Antibody Fv design against a helical, partly acidic site on a Burkholderiaceae DUF2623 family protein

The chemical problem here was a mixed surface. The target, a DUF2623 family protein from Burkholderiaceae, offered a mostly helical patch where greasy side chains sat among acids and other polar groups. A binder had to bury the former without stranding the latter. Everything below, structures and outcomes alike, was computed; nobody measured binding.

Target sequence: MTQRTNMATTLFEVGFQAGLDADEAPDAFDMSRYKQHYVLGFVVGRSIVESGQRASRMAGAAMAGELGARYSLPLDLLLVELEFSLEQKEKVRSSYEKITEGAKNG

Starting Fv, heavy then light variable domain: VH: EVQLQQSGGELAKPGASVKMSCKSSGYAFTDFLSHWAKQAAGAGLEWIGYIFAGNGNTAYNAAFKGKATLAADKSSSTAYMAAAALTSEDSAVYYCARITKFTESYWGQGTTLTVSS VL: DVLMTQAPLTLPVSLGDQASISCRSSQALDYGNYGSFVEWYLQKPGQSPALLIYKASNRASGVPDRFSGSGSGTDFTLKISRVEAEDLGVYYCFQNLRTPFTFGGGTKLEIK

Here is the predicted structure of the unmutated complex.
């Protein structure tokens, strides 16, 4: 069962590959020029790279939450579109909220 | 119906260049990666690279950097591969493909390049 | 680069036999619930590669249910429950997670 339109699915896939191939995550200004599902795919691709580099799926989930917040992806969209385990999604949420909570207090 | 129609076979001399094309129909060309692969006679398949027509971004197999150059023309839904400084080792069938992770992939019919020494 | 190692190189069968082709990757090709990023192709003589399986186990449209793919992590298998004459050709596994994308060396399915 797909949760995306055909166009959203194709943008997600292109972003996903871009995230896998990138040397590092660009800043939020650079990412603001892309459509939401491309950015979502990019975040997932970076999560995979981080999980491999750290040998930790939870580290990958933390990065997904952090980047999702920095790139202003809605948290509910991020959690719905990620095909992560429940434990990973909890880490996504907590990492996301650390960033958004820090911005409020700052 | 998804179709990738490749240009006709090429005969080239060593040292020359070639540019082959891949015209797409039945899908939104700018929404997908266009991939290229090489298959020398009697050999397996080797991935060359991709281009995203939506923004022009490319990725290359290191073995083909400096040999192959990928381009795309949005207005004609056509992907191109150019190969330079040809040698007999470049003789092969070259495929374009719409390769995806989450849906089905589709391949062109191939373009045969023969580099005669 | 992810190395994809296929076995066997040549698989002689009789029509109606079950056939099994293995593919091992040098790195894990799965992540979370996204599955494994492995495809299987059949290339018949004189033809371009034709997709059989994507994401390790999903049959492409029009592919008969005698074809099945399985595996996760680094070990993947394609099975043909009853080989037919139209199934003869060279089978390739392919990973499409990490650039450069890489193919296995191929397995030629042929009549004994």
């Amino acid at each position: 069962m797909t949760q995306r339109t055909n166009m959203a699915t194709t943008l997600f896939e292109v972003g996903f590959q871009a995230g896998l191939d990138a040397d590092e995550a660009p800043d939020a200004f650079d990412m603001s020029r892309y459509k939401q599902h491309y950015v979502l795919g990019f975040v997932v691709g970076r999560s995979i790279v981080e999980s491999g580099q750290r040998a930790s799926r939870m580290a990958g989930a933390a990065m997904a939450g952090e980047l999702g917040a920095r790139y202003s992806l809605p948290l509910d969209l991020l959690l719905v579109e990620l095909e992560f385990s429940l434990e990973q999604k909890e880490k996504v949420r907590s990492s996301y909220e650390k960033i958004t909570e820090g911005a409020k207090n700052g | 119906e998804v179709q990738l129609q490749q240009s006709g076979g090429e005969l080239a001399k060593p040292g020359a260049s070639v540019k082959m094309s891949c015209k797409s129909s039945g899908y939104a060309f700018t929404d997908f990666l266009s991939h290229w692969a090489k298959q020398a006679a009697g050999a397996g398949l080797e991935w060359i690279g991709y281009i995203f027509a939506g923004n022009g971004n490319t990725a290359y197999n290191a073995a083909f950097k400096g040999k192959a150059t990928l381009a795309a023309d949005k207005s004609s839904s056509t992907a191109y591969m150019a190969a330079a400084a040809l040698t007999s080792e470049d003789s092969a069938v070259y495929y374009c493909a719409r390769i995806t992770k989450f849906t089905e992939s589709y391949w062109g019919q191939g373009t045969t390049l023969t580099v005669s020494s | 680069d992810v190395l994809m190692t296929q076995a066997p190189l040549t698989l002689p069968v009789s029509l109606g036999d079950q056939a099994s082709i293995s593919c091992r990757s040098s790195q894990a090709l799965d992540y979370g619930n996204y599955g494994s990023f492995v495809e299987w192709y059949l290339q018949k003589p004189g033809q371009s590669p034709a997709l059989l399986i994507y994401k390790a186990s999903n049959r492409a449209s029009g592919v008969p249910d005698r074809f099945s793919g399985s595996g996760s992590g680094t070990d993947f298998t394609l099975k043909i429950s009853r080989v037919e004459a139209e199934d003869l050709g060279v089978y390739y596994c392919f990973q499409n997670l990490r650039t450069p994308f890489t193919f296995g060396g191929g397995t030629k399915l042929e009549i004994k």

H: marks the binder's heavy chain and L: its light chain, each numbered sequentially rather than by an antibody scheme. The greasy part of the site included target Met7, Leu11, Phe12, Val14, Phe16, Leu20, Val44 and Ile48; the polar part included Glu13, Gln17, Asp21, Tyr34, Glu81 and Glu83. Each variant was compared with the baseline, meaning the best design so far.

The first variant combined H:Phe32Val in CDR-H1 with L:Tyr31Arg in CDR-L1. It ranked level with the baseline, which stayed. H:Val32 still packed against target Thr10, as Phe had. L:Arg31 kept its contact with target Ile48 but lost a hydrogen bond to Ser47 and packing on Phe84. Those lost contacts probably counted for little, or were offset.

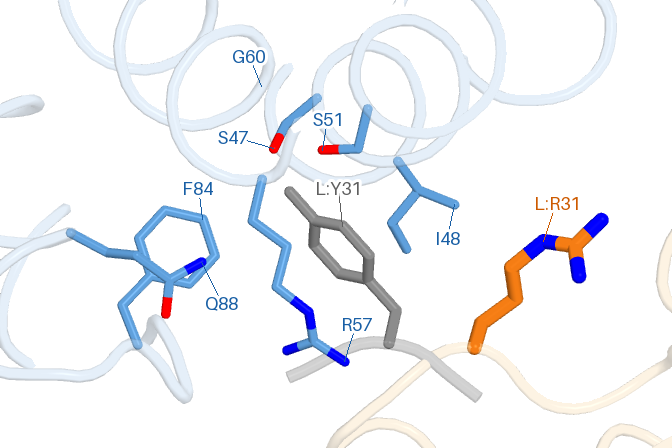
L:Tyr31Arg near target Ser47, Ile48 and Phe84, with the old side chain gray, the new one orange and target residues blue. These views use one predicted model apiece and draw its polar contacts as dashes; the description keeps to bonds found in a majority of the models.

Next came H:Asn55Asp alone, in CDR-H2. The variant was superior by the score and became the baseline. Asn55 had only come near target Tyr34, whereas Asp55 packed on it and hydrogen-bonded to it. The likely reason is that a charged carboxylate is a stronger hydrogen-bond partner for a tyrosine hydroxyl than a neutral amide.

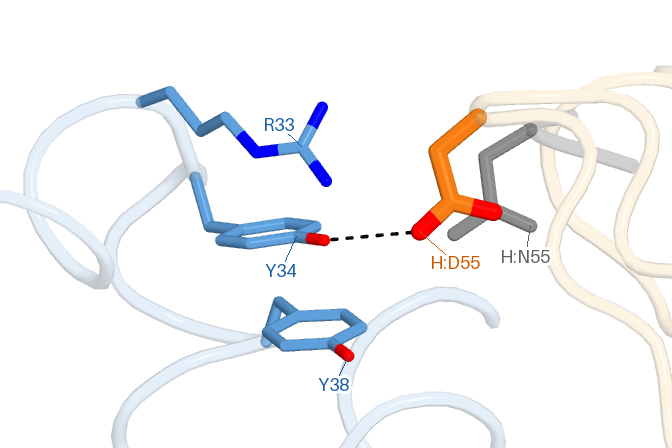
H:Asn55Asp beside target Arg33, Tyr34 and Tyr38.

H:Lys101Ser was a single substitution in CDR-H3. The modelled interface deteriorated, so the baseline stayed. Lys101 had packed on target Glu13 and Phe16 and hydrogen-bonded to Gln17; Ser101 kept only the hydrogen bond from its own backbone to Glu13. Serine was presumably too short, and it lacked the positive charge that suits a neighboring glutamate.

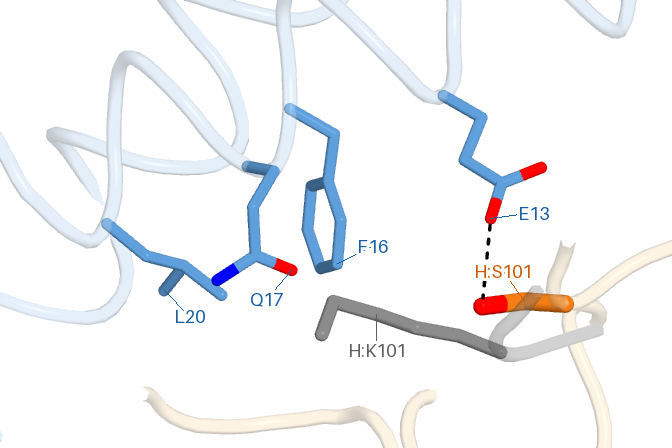
H:Lys101Ser beside target Glu13, Phe16, Gln17 and Leu20.

Another variant paired H:Asp55Asn with L:Phe101Tyr in CDR-L3. It came out behind in the prediction and was dropped. Asn55 lost the hydrogen bond and packing on target Tyr34, while L:Tyr101 still packed on Gln17 and added a hydrogen bond to it. Losing the aspartate was the likelier cause, given the earlier single substitution, but the tyrosine's share was not isolated.

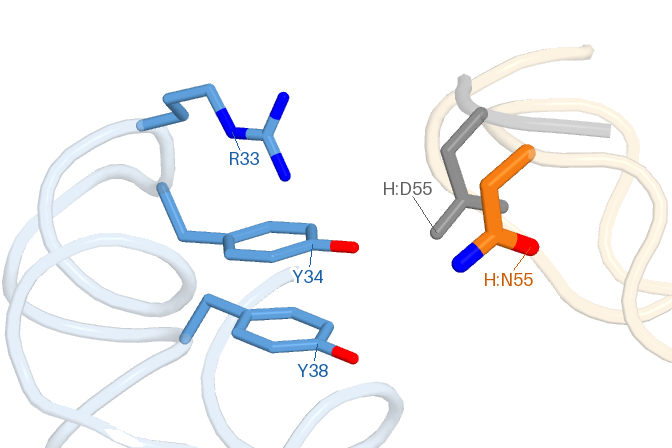
H:Asp55Asn beside target Arg33, Tyr34 and Tyr38.

H:Phe52Ile in CDR-H2 was then joined with L:Tyr34Arg in CDR-L1. The pair ranked worse, and the baseline was kept. Ile52 held target Val14 but lost Tyr38. Arg34 gave up packing on Met7, Val44 and Glu83 for Phe12 and Phe16, and gained a salt bridge with Glu81. Perhaps the new charge pairing did not repay the loss of two aromatic rings; the pair cannot say which mattered more.

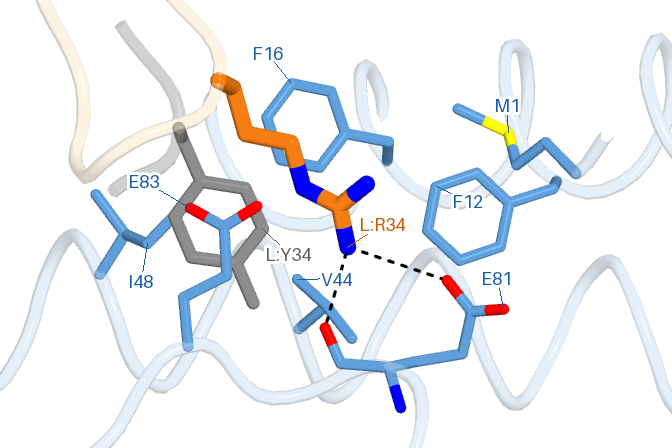
L:Tyr34Arg among target Phe12, Phe16, Val44, Glu81 and Glu83.

H:Phe32Tyr and L:Tyr31Asn were tried together. The score barely moved, and the baseline stayed. Both positions kept their partners: H:Tyr32 packed on target Thr10 and L:Asn31 on Ile48. With contacts so alike, a near tie was unsurprising.

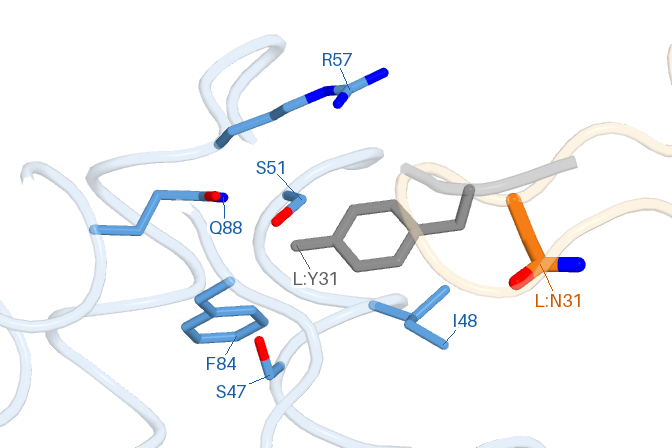
L:Tyr31Asn near target Ser47, Ile48 and Phe84.

L:Tyr31Lys was combined with L:Arg98Tyr in CDR-L3. This variant, too, was neither ahead nor behind, and was not adopted. Lys31 still packed on target Ile48. Arg98 had hydrogen-bonded to the backbone of Leu20, and Tyr98 made no steady contact. That bond apparently carried little weight, unless the lysine compensated.

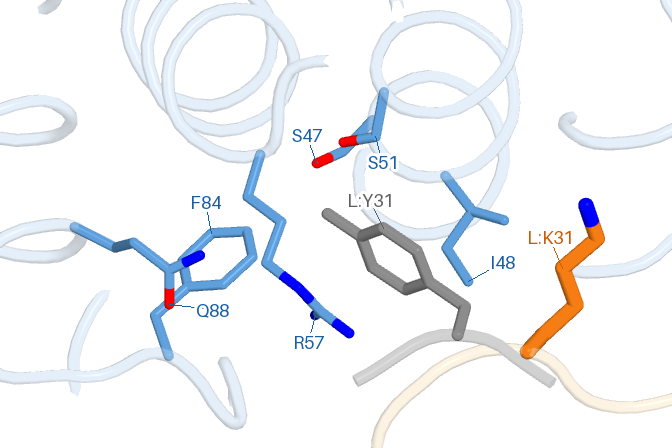
L:Tyr31Lys near target Ser47, Ile48 and Arg57.

H:Phe102Leu in CDR-H3 was paired with L:Gly32Asp in CDR-L1. The prediction called it even, so the baseline stood. Leu102 lost packing on target Met7 and Phe16 but kept Glu13, adding a backbone hydrogen bond to it. Asp32 formed a salt bridge with target Arg57. The opposite-charge pairing may have offset the smaller hydrophobic side chain, though neither effect was isolated.

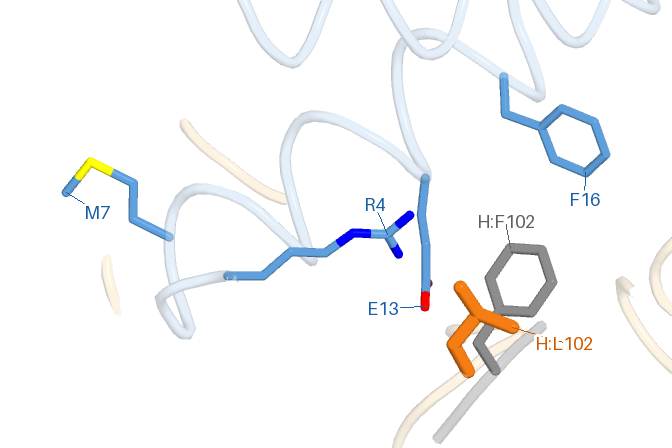
H:Phe102Leu beside target Met7, Glu13 and Phe16.

L:Phe37Met, in CDR-L1, came with L:Arg98Val. The result was again about equal, and the baseline remained. Met37 lost the packing on target Phe16, and Val98 lost the hydrogen bond to the backbone of Leu20. Since neither replacement made a steady contact, both original contacts looked peripheral.

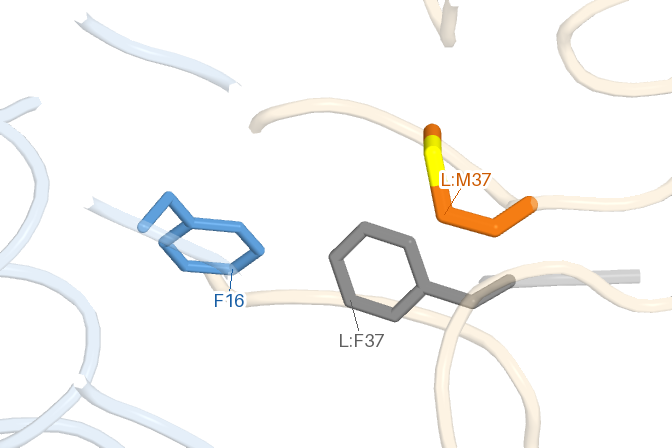
L:Phe37Met beside target Phe16.

H:Phe102Met and L:Tyr34Phe formed the following pair. There was no clear change in rank, and the baseline was retained. Met102 packed on target Thr9 and Glu13 instead of Met7, Glu13 and Phe16. Phe34 exchanged Met7, Val44 and Glu83 for Phe12. Both replacements were still hydrophobic, which may be why the score held.

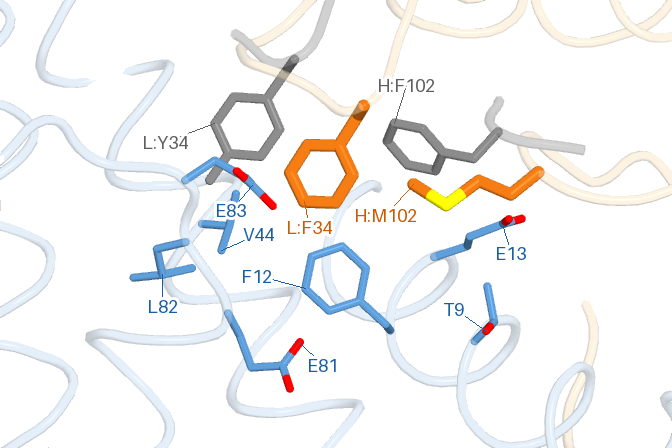
L:Tyr34Phe and H:Phe102Met among target Thr9, Phe12, Glu13, Val44 and Glu83.

H:Leu33Phe in CDR-H1 was tested with L:Phe101Gln. The variant was inferior by the score and went no further. Phe33 kept Leu33's packing on target Val14 and Gln17, but Gln101 only came near Gln17, where Phe101 had packed. Loss of the aromatic surface at L:101 is a plausible cause, although the bulkier H:Phe33 cannot be cleared.

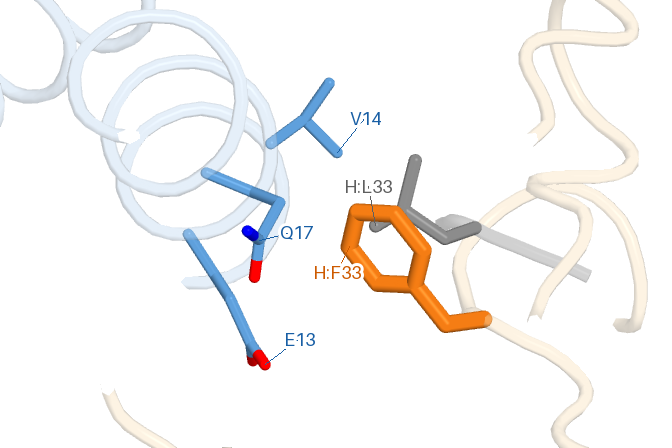
H:Leu33Phe beside target Glu13, Val14 and Gln17.

H:Phe52Tyr was combined with H:Thr100Ser in CDR-H3. The modelled interface improved, and both substitutions entered the baseline. Tyr52 still packed on target Val14 but lost Tyr38; Ser100 replaced packing on Glu13 with a hydrogen bond to it. Tyrosine kept the aromatic ring while adding polarity, which may suit this mixed surface, but the credit could not be divided.

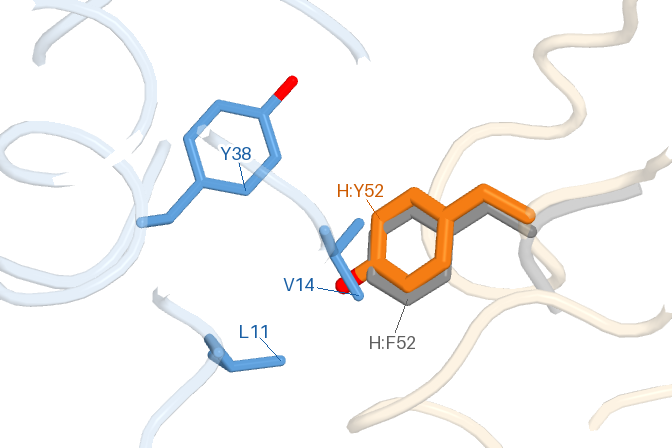
H:Phe52Tyr beside target Leu11, Val14 and Tyr38.

H:Ser100Gly was made on its own. It scored on a par with the baseline, which stayed. Gly100 lost the hydrogen bond to target Glu13, while the backbones of H:Phe102 and H:Thr103 each gained one to the same residue. The serine's bond therefore seemed replaceable.

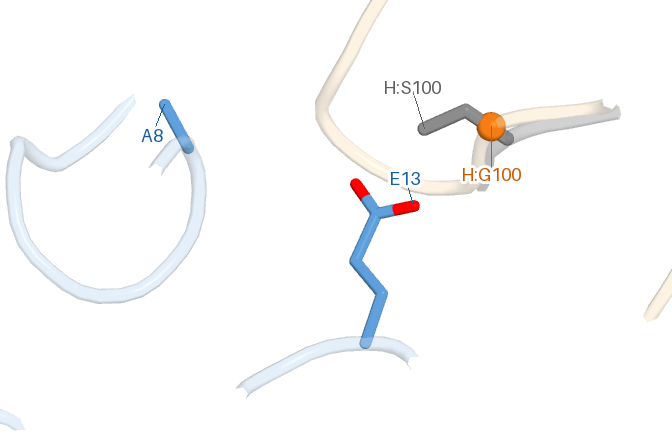
H:Ser100Gly beside target Ala8 and Glu13.

L:Lys55Gln, also alone, sat in CDR-L2. The ranking was essentially unchanged, and the baseline stayed. Neither side chain made a steady contact with the target, so a small effect was to be expected.

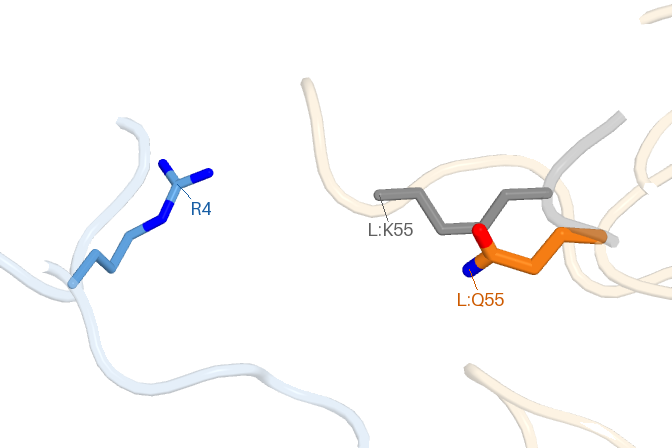
L:Lys55Gln near target Arg4.

H:Tyr50Gly in CDR-H2 was joined with L:Phe101Trp. The variant ranked worse and was set aside. Tyr50 had packed on target Gln17 and hydrogen-bonded to Asp21; Gly50 did neither. Trp101 traded packing on Gln17 for a hydrogen bond. The predicted pose also shifted, costing H:Asp55 its hydrogen bond to Tyr34. Glycine has no side chain to fill the space, a likely contributor, but the tryptophan's part is unknown.

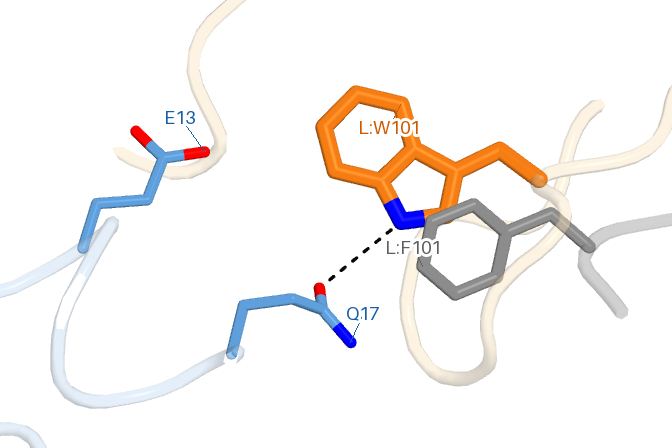
L:Phe101Trp beside target Glu13 and Gln17.

H:Phe32His was paired with L:Asn33Lys in CDR-L1. The variant came out ahead in the prediction, and both substitutions were carried forward. Asn33 had packed on target Glu83; Lys33 packed on Glu81 and Glu83 and hydrogen-bonded to the backbone of Val80. His32 packed on Thr10. A positive charge near two glutamates is the plausible gain, though the histidine was not tested separately.

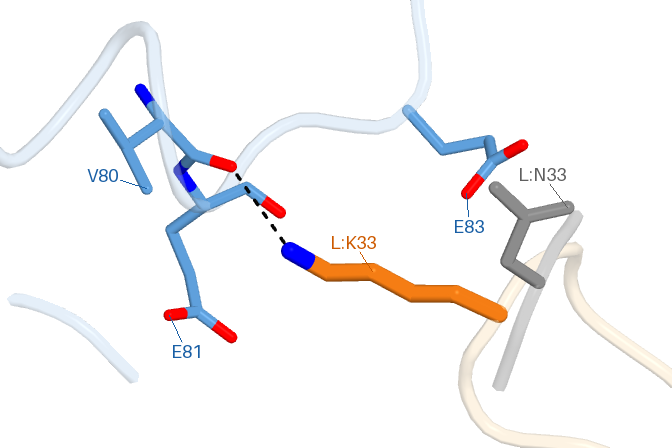
L:Asn33Lys beside target Val80, Glu81 and Glu83, with the old binder laid onto the new pose.

L:Asp30Thr in CDR-L1 was combined with L:Arg98Phe. The variant ranked better and became the baseline with both substitutions. Neither old side chain made a steady contact, and of the new ones only Phe98 came near the target, at Leu20. The contacts do not really explain the gain.

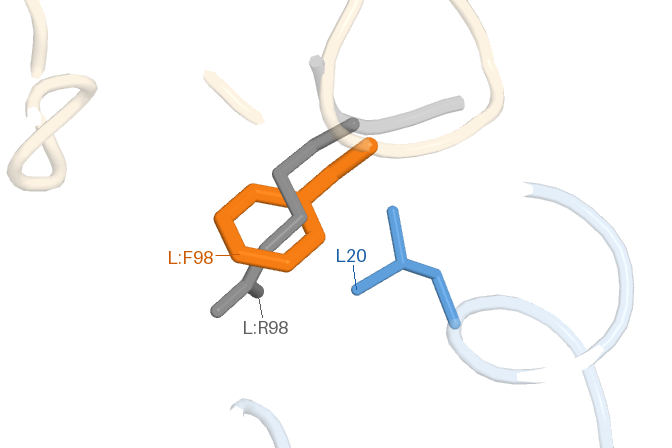
L:Arg98Phe near target Leu20.

H:Asn57Lys in CDR-H2 was tried with L:Tyr31Phe. The outcome was a near tie, and the baseline stayed. Lys57 came no closer to target Tyr34 than Asn57 had, and Phe31 packed on Ile48 just as Tyr31 did. The lost hydroxyl evidently mattered little.

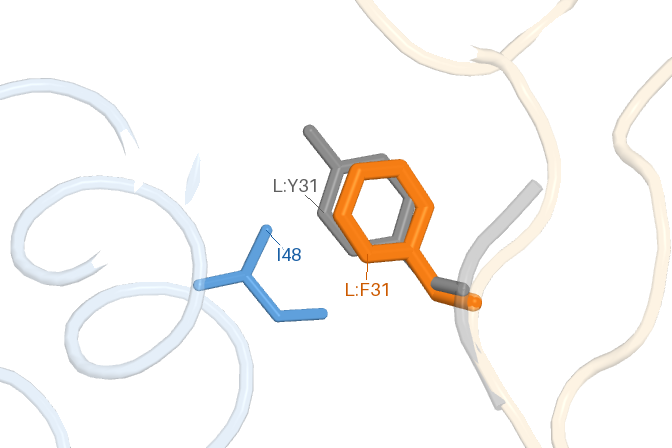
L:Tyr31Phe beside target Ile48.

The overall best was therefore the design carrying H:Phe32His, H:Phe52Tyr, H:Asn55Asp, H:Thr100Ser, L:Asp30Thr, L:Asn33Lys and L:Arg98Phe. It ranked far better than the start, with a confidently predicted interface in which L:Lys33 also formed a salt bridge with target Glu81.

Final sequence: VH: EVQLQQSGGELAKPGASVKMSCKSSGYAFTDHLSHWAKQAAGAGLEWIGYIYAGDGNTAYNAAFKGKATLAADKSSSTAYMAAAALTSEDSAVYYCARISKFTESYWGQGTTLTVSS VL: DVLMTQAPLTLPVSLGDQASISCRSSQALTYGKYGSFVEWYLQKPGQSPALLIYKASNRASGVPDRFSGSGSGTDFTLKISRVEAEDLGVYYCFQNLFTPFTFGGGTKLEIK

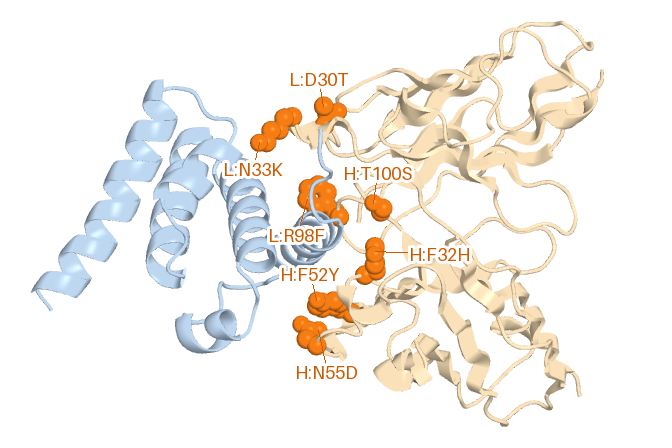
The whole final complex, target pale blue and binder pale orange, with side chains that differ from the start as orange spheres.

What did this target want from a binder, as far as the predictions go? The clearest preferences came from single substitutions: an acid at H:55 to meet target Tyr34, and a long, positively charged side chain at H:101 to reach Glu13, Phe16 and Gln17. Lysine at L:33, facing Glu81 and Glu83, was also favored, but only alongside H:His32. An aromatic at H:52, tyrosine at H:50 and phenylalanine at L:101 looked worth keeping, with the caution that their replacements were always tested in pairs. H:102 accepted other hydrophobic residues, L:34 accepted phenylalanine, and L:31 tolerated almost anything tried. The predictions advised against shortening H:101 or neutralizing H:55, and gave reason to be wary of stripping H:50 to glycine or putting a polar side chain at L:101.